A binder at this site has to cover a patch of aromatic and other nonpolar side chains while also satisfying basic residues and the polar backbone of a β-strand. The target is a DUF3887 domain-containing protein from Flavobacterium, and the binder is a nanobody.

Target sequence: MKKVLLLWFLLVGFNMAFAQNQMQKNAIENFTIQYNNNDFDKIYESFSPKMQSAYSKKYYFSFFATVKKSRGSLLSVQLVDYSEKAQKSRAQYTGHFEYGSAIIRITMNAQNQIIGIYIKKENLL

Starting nanobody: QVQLVESGGGLVQAGGSLRLSCAASGFTSSDYATYWYRQAPGKEREWVAAIRPDDGYTRYADSVKGRFTISRDNAKNTVYLQMNSLKPEDTAVYYCNVFAFRSGLETEEYWGQGTQVTVSA

A model of the two together, with the target as the first chain:
């Protein structure tokens, strides 16, 4: 009985530590569609007020347009890391673009808003 | 190492002026959004002013609009808050805050330790 309960706890603990929440799943799905359709307004609308205020809309659009020009459409993503702390979630992906792979990382608050997005737009070396 | 050093706080009579400074080290402050916040005793921290790095656009809380001016000196890697026509209600600890969205950076926030501003009647 004691060993069985311990084993069950360890298995549940591992699964919970790697489980991606539904907000993050929706965010990467929406980002993929919006990025591929050049729908940068909708990406911007998903940002928190502080993230929206940090840079001009033109800056954000130029960033995504530059990524799109250098890497092409986003064909698929694979989750490689996920964590939650302090009411924030962070999901990191390998993004498979037309012209090569890149890291995509999305950080979200508890209000279903993007508070950080990182895409490494450098060429593959 | 990223550091923010605030200075320029002090005691001033109502109607007076102060200029706060937020000196950055370990990063180029013109690459970051910079915010001023303040916290009066027994109150929540509130936003005061902001300056964007890409176009220099400035924003102000309604309570300070027309009296406070945020500015950046790129040569000194410093952001300023010029506070004119000070009122007793402006008494607070003033905090500098920076926010990053750049390649190779996470969502990062850095806070200064704060500088006290006291406005006497």
């Amino acid at each position: 009985m004691k060993k069985v309960l311990l084993l069950w706890f360890l298995l549940v603990g591992f699964n919970m530590a790697f489980a991606q929440n539904q907000m993050q799943k929706n965010a990467i799905e929406n980002f993929t569609i919006q990025y591929n359709n050049n729908d940068f307004d909708k990406i911007y609308e998903s940002f928190s007020p502080k993230m929206q205020s940090a840079y001009s809309k033109k800056y954000y659009f130029s960033f995504f347009a530059t990524v799109k020009k250098s890497r092409g459409s986003l064909l698929s993503v694979q989750l490689v890391d996920y964590s939650e702390k302090a009411q924030k979630s962070r999901a990191q992906y390998t993004g498979h673009f037309e012209y090569g792979s890149a890291i995509i990382r999305i950080t979200m608050n508890a209000q279903n808003q993007i508070i950080g997005i990182y895409i490494k737009k450098e060429n593959l070396l | 190492q990223v550091q923010l050093v605030e200075s320029g706080g002090g005691l001033v009579q109502a109607g007076g002026s102060l200029r706060l400074s937020c000196a950055a080290s370990g990063f180029t402050s013109s690459d970051y959004a910079t915010y001023w916040y303040r916290q009066a005793p027994g109150k929540e921290r509130e936003w005061v002013a902001a300056i964007r790095p890409d176009d220099g656009y400035t924003r102000y809380a309604d309570s300070v609009k027309g009296r406070f001016t945020i500015s950046r000196d790129n040569a000194k890697n410093t952001v300023y808050l010029q506070m004119n026509s000070l009122k007793p209600e402006d008494t607070a600890v003033y905090y500098c805050n920076v926010f990053a969205f750049r390649s190779g950076l996470e969502t990062e926030e850095y806070w200064g330790q704060g500088t006290q501003v006291t406005v006497s009647a």

Numbering runs sequentially along each chain and follows no antibody scheme. All structures and changes in binding are predictions, not measurements. Each round modifies the template, the best design so far.

## Round 1

Replacing F with I at position 101 and E with D at position 106, both in CDR3, weakens predicted binding. F101 lies against target M51, Y55, Y59 and Y60, whereas I101 reaches only Y55. D106 keeps the salt bridge to target R105, so lost nonpolar contact is the likelier cause.

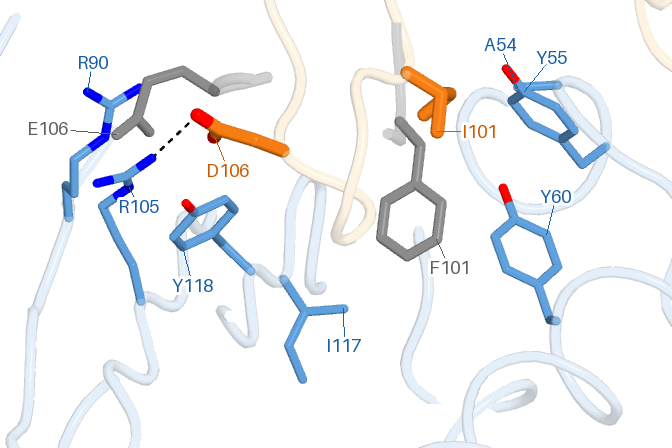
F to I at 101 and E to D at 106, with old side chains gray, new ones orange and target residues, including Y55 and R105, blue. Dashes in these pictures mark polar contacts in a single prediction; some don't hold up in repeat predictions, and the text doesn't count them.

## Round 2

With D to N at position 31, S to D at position 103 and G to S at position 104, predicted binding is much stronger. In CDR1, N31 keeps the backbone hydrogen bond to target Y55. In CDR3, where the old residues made little contact, D103 rests on target Y118 and pairs with K120, while S104 meets target F63 and Y118 and hydrogen-bonds to the I119 backbone. This new hold on the strand probably explains the gain. All three replacements enter the template.

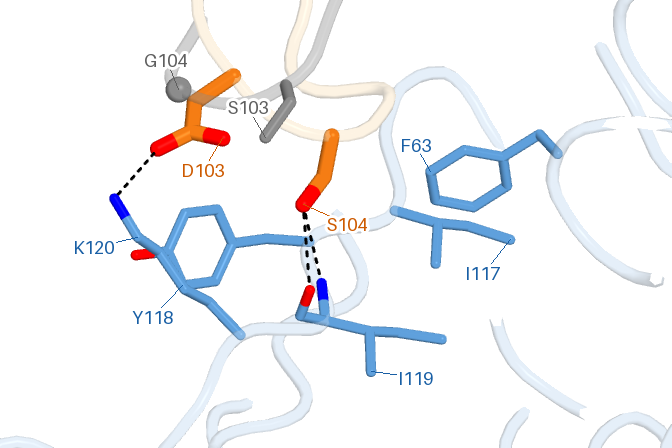
G to S at 104 and S to D at 103 near target F63, Y118 and K120, with the old binder overlaid on the new pose.

## Round 3

The variant with Y to D at position 35, R to K at position 52 and D to Q at position 54 ranks far lower. The original CDR1 and CDR2 residues cover target K50, S53 to S56 and Y59, with hydrogen bonds from binder Y35 and D54. The variant has no reliable placement, so its contacts cannot explain the result.

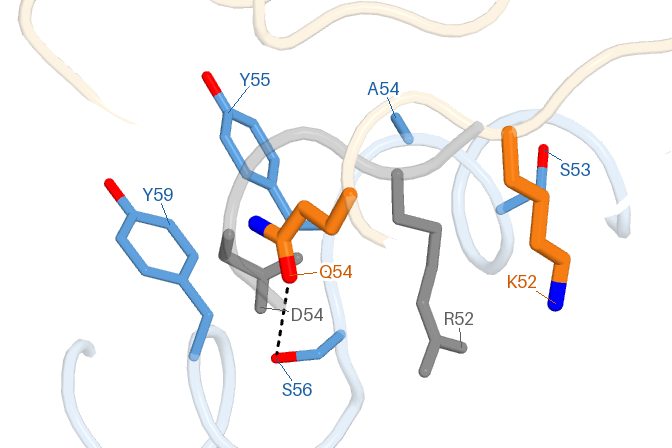
R to K at 52 and D to Q at 54 beside target Y55, S56 and Y59.

## Round 4

After F to V at position 101 and D to Y at position 103, the modelled interface deteriorates sharply. Of the four target residues that F101 covers, the smaller valine retains only Y55. Neutral Y103 loses the salt bridge to target K120 and merely grazes Y118. Both losses plausibly contribute.

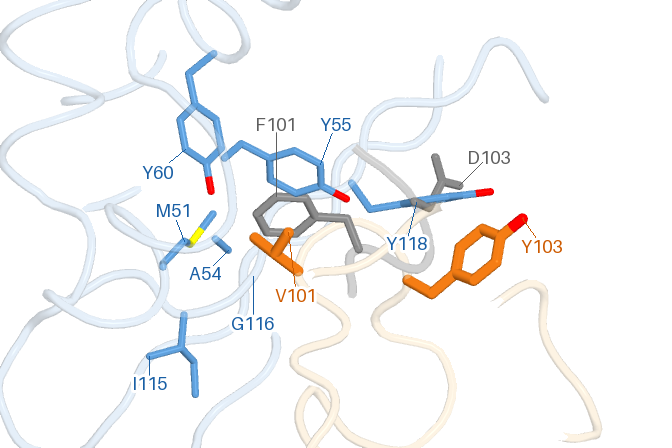
F to V at 101 and D to Y at 103 near target Y55 and Y118, with the old binder overlaid on the new pose.

## Round 5

Combining N to R at position 31 with S to G at position 104 is expected to give a much weaker binder. R31 preserves the backbone bond to target Y55. Glycine gives up serine's packing and its hydrogen bond to target I119, and binder D103 loses its salt bridge. This suggests that S104 also steadies its neighbour.

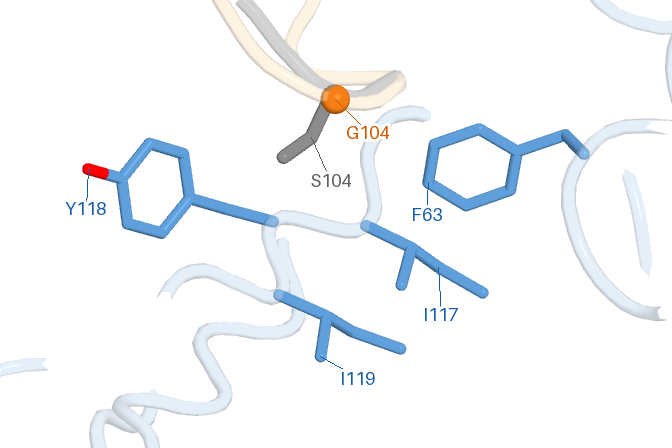
S to G at 104 beside target F63, Y118 and I119.

## Round 6

F to L at position 101, S to G at position 104 and E to D at position 106 make predicted binding much weaker. L101 still contacts target Y55 and Y60, though not M51 or Y59. With glycine, the bonds to target I119 and K120 again disappear, and the shorter D106 loses the salt bridges to target R90 and R105. The loop appears to loosen along the strands.

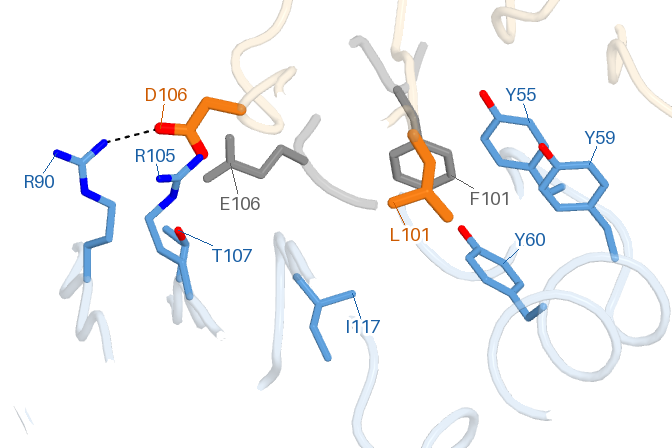
F to L at 101 and E to D at 106 with target Y55, Y60, R90 and R105.

## Round 7

A design carrying F to L at position 101, E to L at position 106 and T to A at position 107 ranks far lower. L101 sits as in the previous round. L106 stays against target Y118 but cannot pair with the arginines, and A107 loses the hydrogen bond to the target I115 backbone. Removing these polar groups is a likely cost.

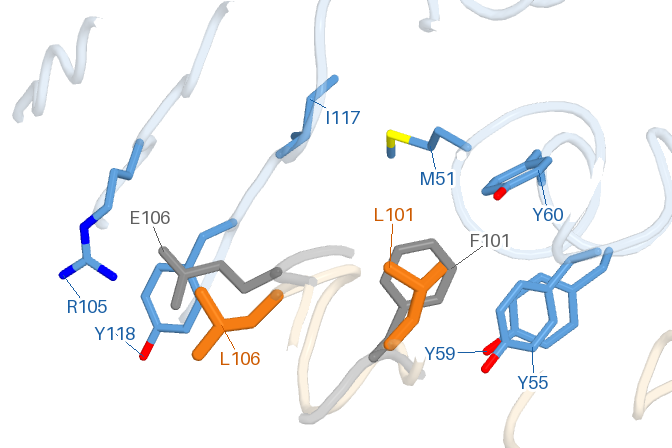
F to L at 101 and E to L at 106 with target Y55, R105 and Y118.

## Round 8

Y to N at position 32, F to Y at position 99 and F to G at position 101 greatly weaken predicted binding. Binder Y32 hardly engages the target, but the two phenylalanines cover its surface around M51. No dependable pose emerges, so lost nonpolar coverage is only a possible explanation.

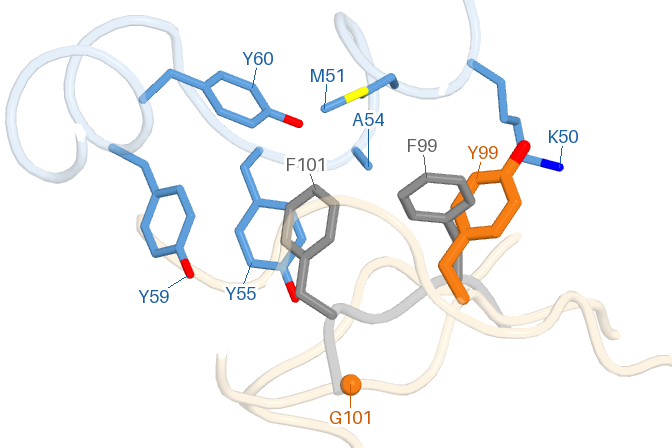
F to Y at 99 and F to G at 101, superposed on the template pose, near target K50, M51 and Y55.

## Round 9

With D to W at position 54 and L to G at position 105, the nanobody is expected to be a far weaker binder. D54 hydrogen-bonds to target S56, and L105 nestles among target M51, Y60, F63, F64 and I117. Tryptophan may crowd the first site and glycine leave the second empty, although the variant's pose is uncertain.

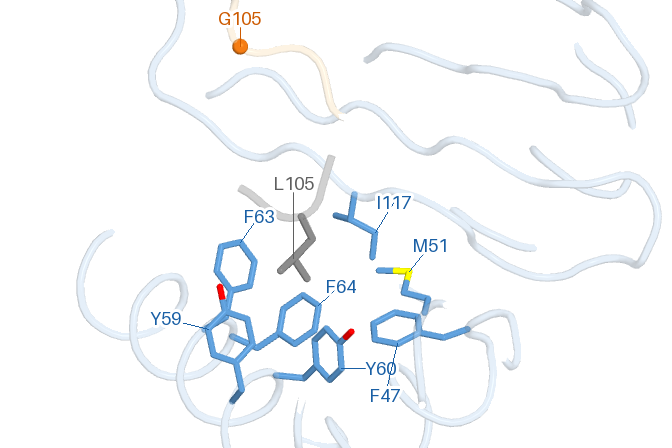
L to G at 105, superposed on the template pose, among target Y60, F63, F64 and I117.

## Round 10

Replacing R with L at position 52, D with E at position 103 and E with K at position 106 gives a design that ranks much lower. R52 lies along target A54 to S56, and the two acids pair with basic target residues. Lysine would presumably be repelled by target R90 and R105, but there is no trustworthy pose to confirm this.

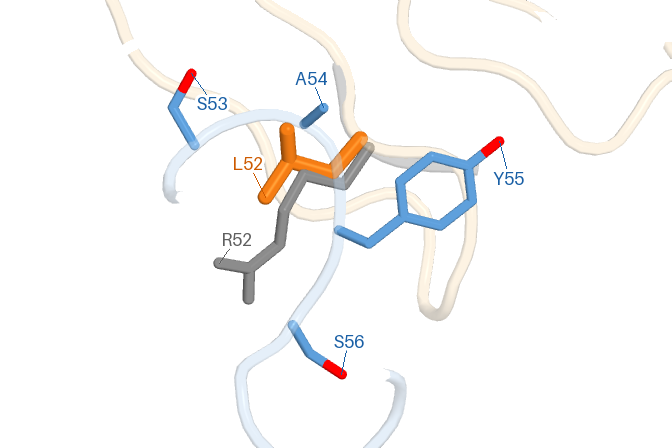
R to L at 52, superposed on the template pose, beside target A54, Y55 and S56.

## Round 11

Following F to G at position 99 and L to K at position 105, predicted binding is far weaker. Glycine removes the ring that covers target K50, M51 and A54, and lysine would bring a charge into leucine's nonpolar pocket. Either could be costly, though the complex cannot be modelled with confidence.

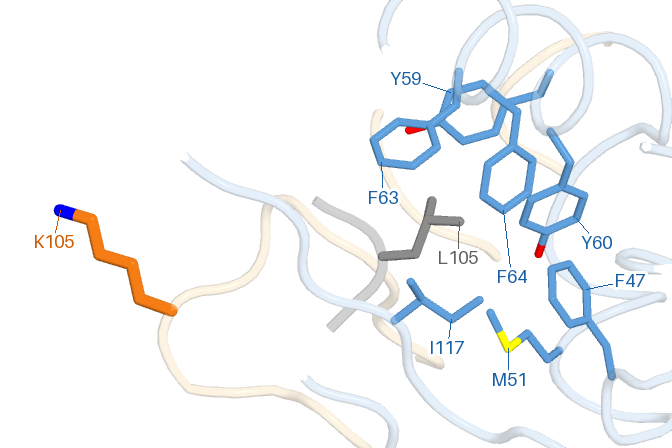
L to K at 105, superposed on the template pose, among target M51, F63, F64 and I117.

## Round 12

With Y to E at position 35, P to F at position 53 and T to L at position 107, the modelled interface deteriorates. E35 trades hydrogen bonds to target S53 and A54 for a salt bridge with K50, while F53 stays on target Y55. L107 exchanges the bond to target I115 for contact with K50 and M51. The new contacts apparently fail to repay those lost.

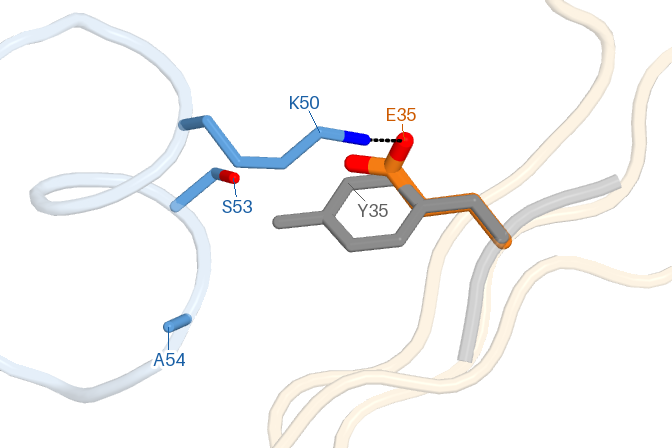
Y to E at 35 beside target K50, S53 and A54.

## Round 13

R to Y at position 59 and E to D at position 106 yield weaker predicted binding. Binder Y59 makes fuller contact with target S53 than arginine does, but D106 loses both salt bridges. Aspartate's shorter reach may matter, although the pose also shifts and rearranges other CDR3 contacts.

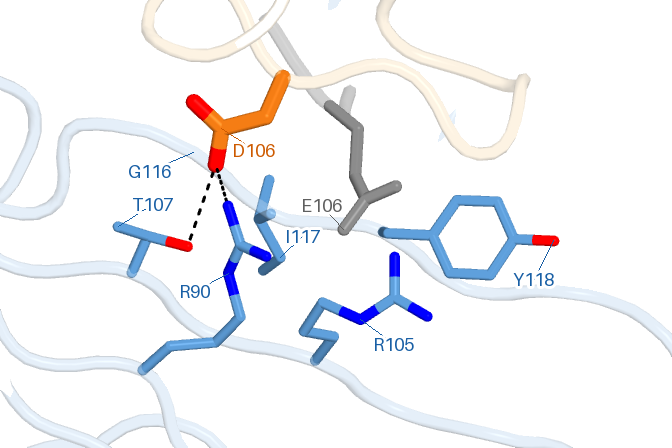
E to D at 106 near target R90, R105 and Y118.

## Round 14

The combination of R to S at position 52 and F to I at position 101 ranks far lower. Both original side chains lie against target Y55 and its neighbours. Smaller ones may cover that area poorly, but the new pose is too uncertain to tell.

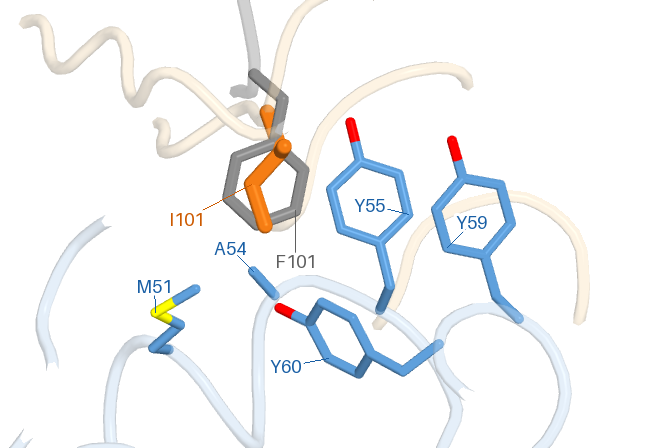
F to I at 101 near target M51, Y55, Y59 and Y60.

## Round 15

With F to L at position 101 and T to S at position 107, predicted binding is stronger. L101 loses target M51 but retains Y55, Y59 and Y60, and adds a backbone hydrogen bond to Y55. S107 keeps a hydroxyl and the bond to target I115. Neither replacement can be credited alone, but the result suggests that the losses in rounds 6 and 7 depend on the replacements accompanying leucine. L101 and S107 enter the template.

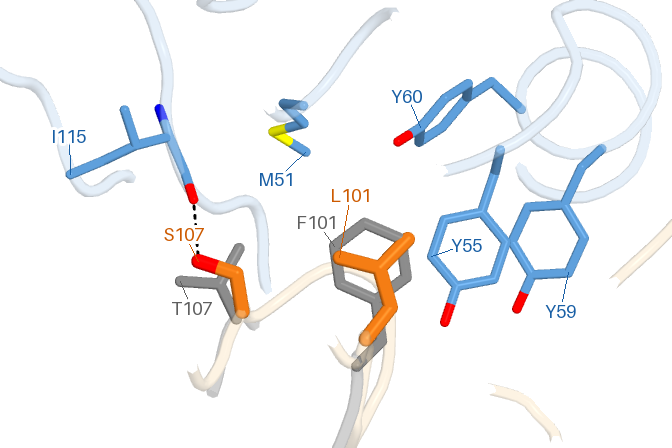
F to L at 101 and T to S at 107 with target Y55, Y59, Y60 and I115.

## The final design and the site's preferences

The best design carries N31, L101, D103, S104 and S107, from rounds 2 and 15, and is expected to be a much stronger binder than the starting nanobody.

Final sequence: QVQLVESGGGLVQAGGSLRLSCAASGFTSSNYATYWYRQAPGKEREWVAAIRPDDGYTRYADSVKGRFTISRDNAKNTVYLQMNSLKPEDTAVYYCNVFALRDSLESEEYWGQGTQVTVSA

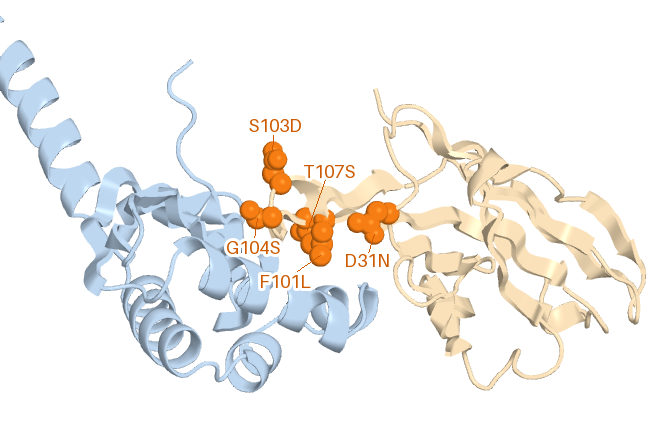
The final complex, with the target pale blue, the binder pale orange and side chains that differ from the start as orange spheres.

The predictions favor a CDR3 that combines nonpolar coverage with polar attachment to the strands. Binder F99, L101 and L105 cover the hydrophobic patch. Small hydroxyl residues at positions 104 and 107 bond to the target backbone, while acidic D103 pairs with target K120, and E106 with target R90 and R105. Elsewhere, binder Y35, R52 and D54 hold target S53 to S56, and binder Y37, N97 and E109 provide polar partners for target K50.

Designs rank lower when they carry β-branched residues at 101, glycine at 99, 101, 104 or 105, a charge at 105, an acid at 35, a nonpolar residue at 107, or any tested replacement of R52, D54 or E106. Because every round combines replacements, these preferences for individual positions remain inferences.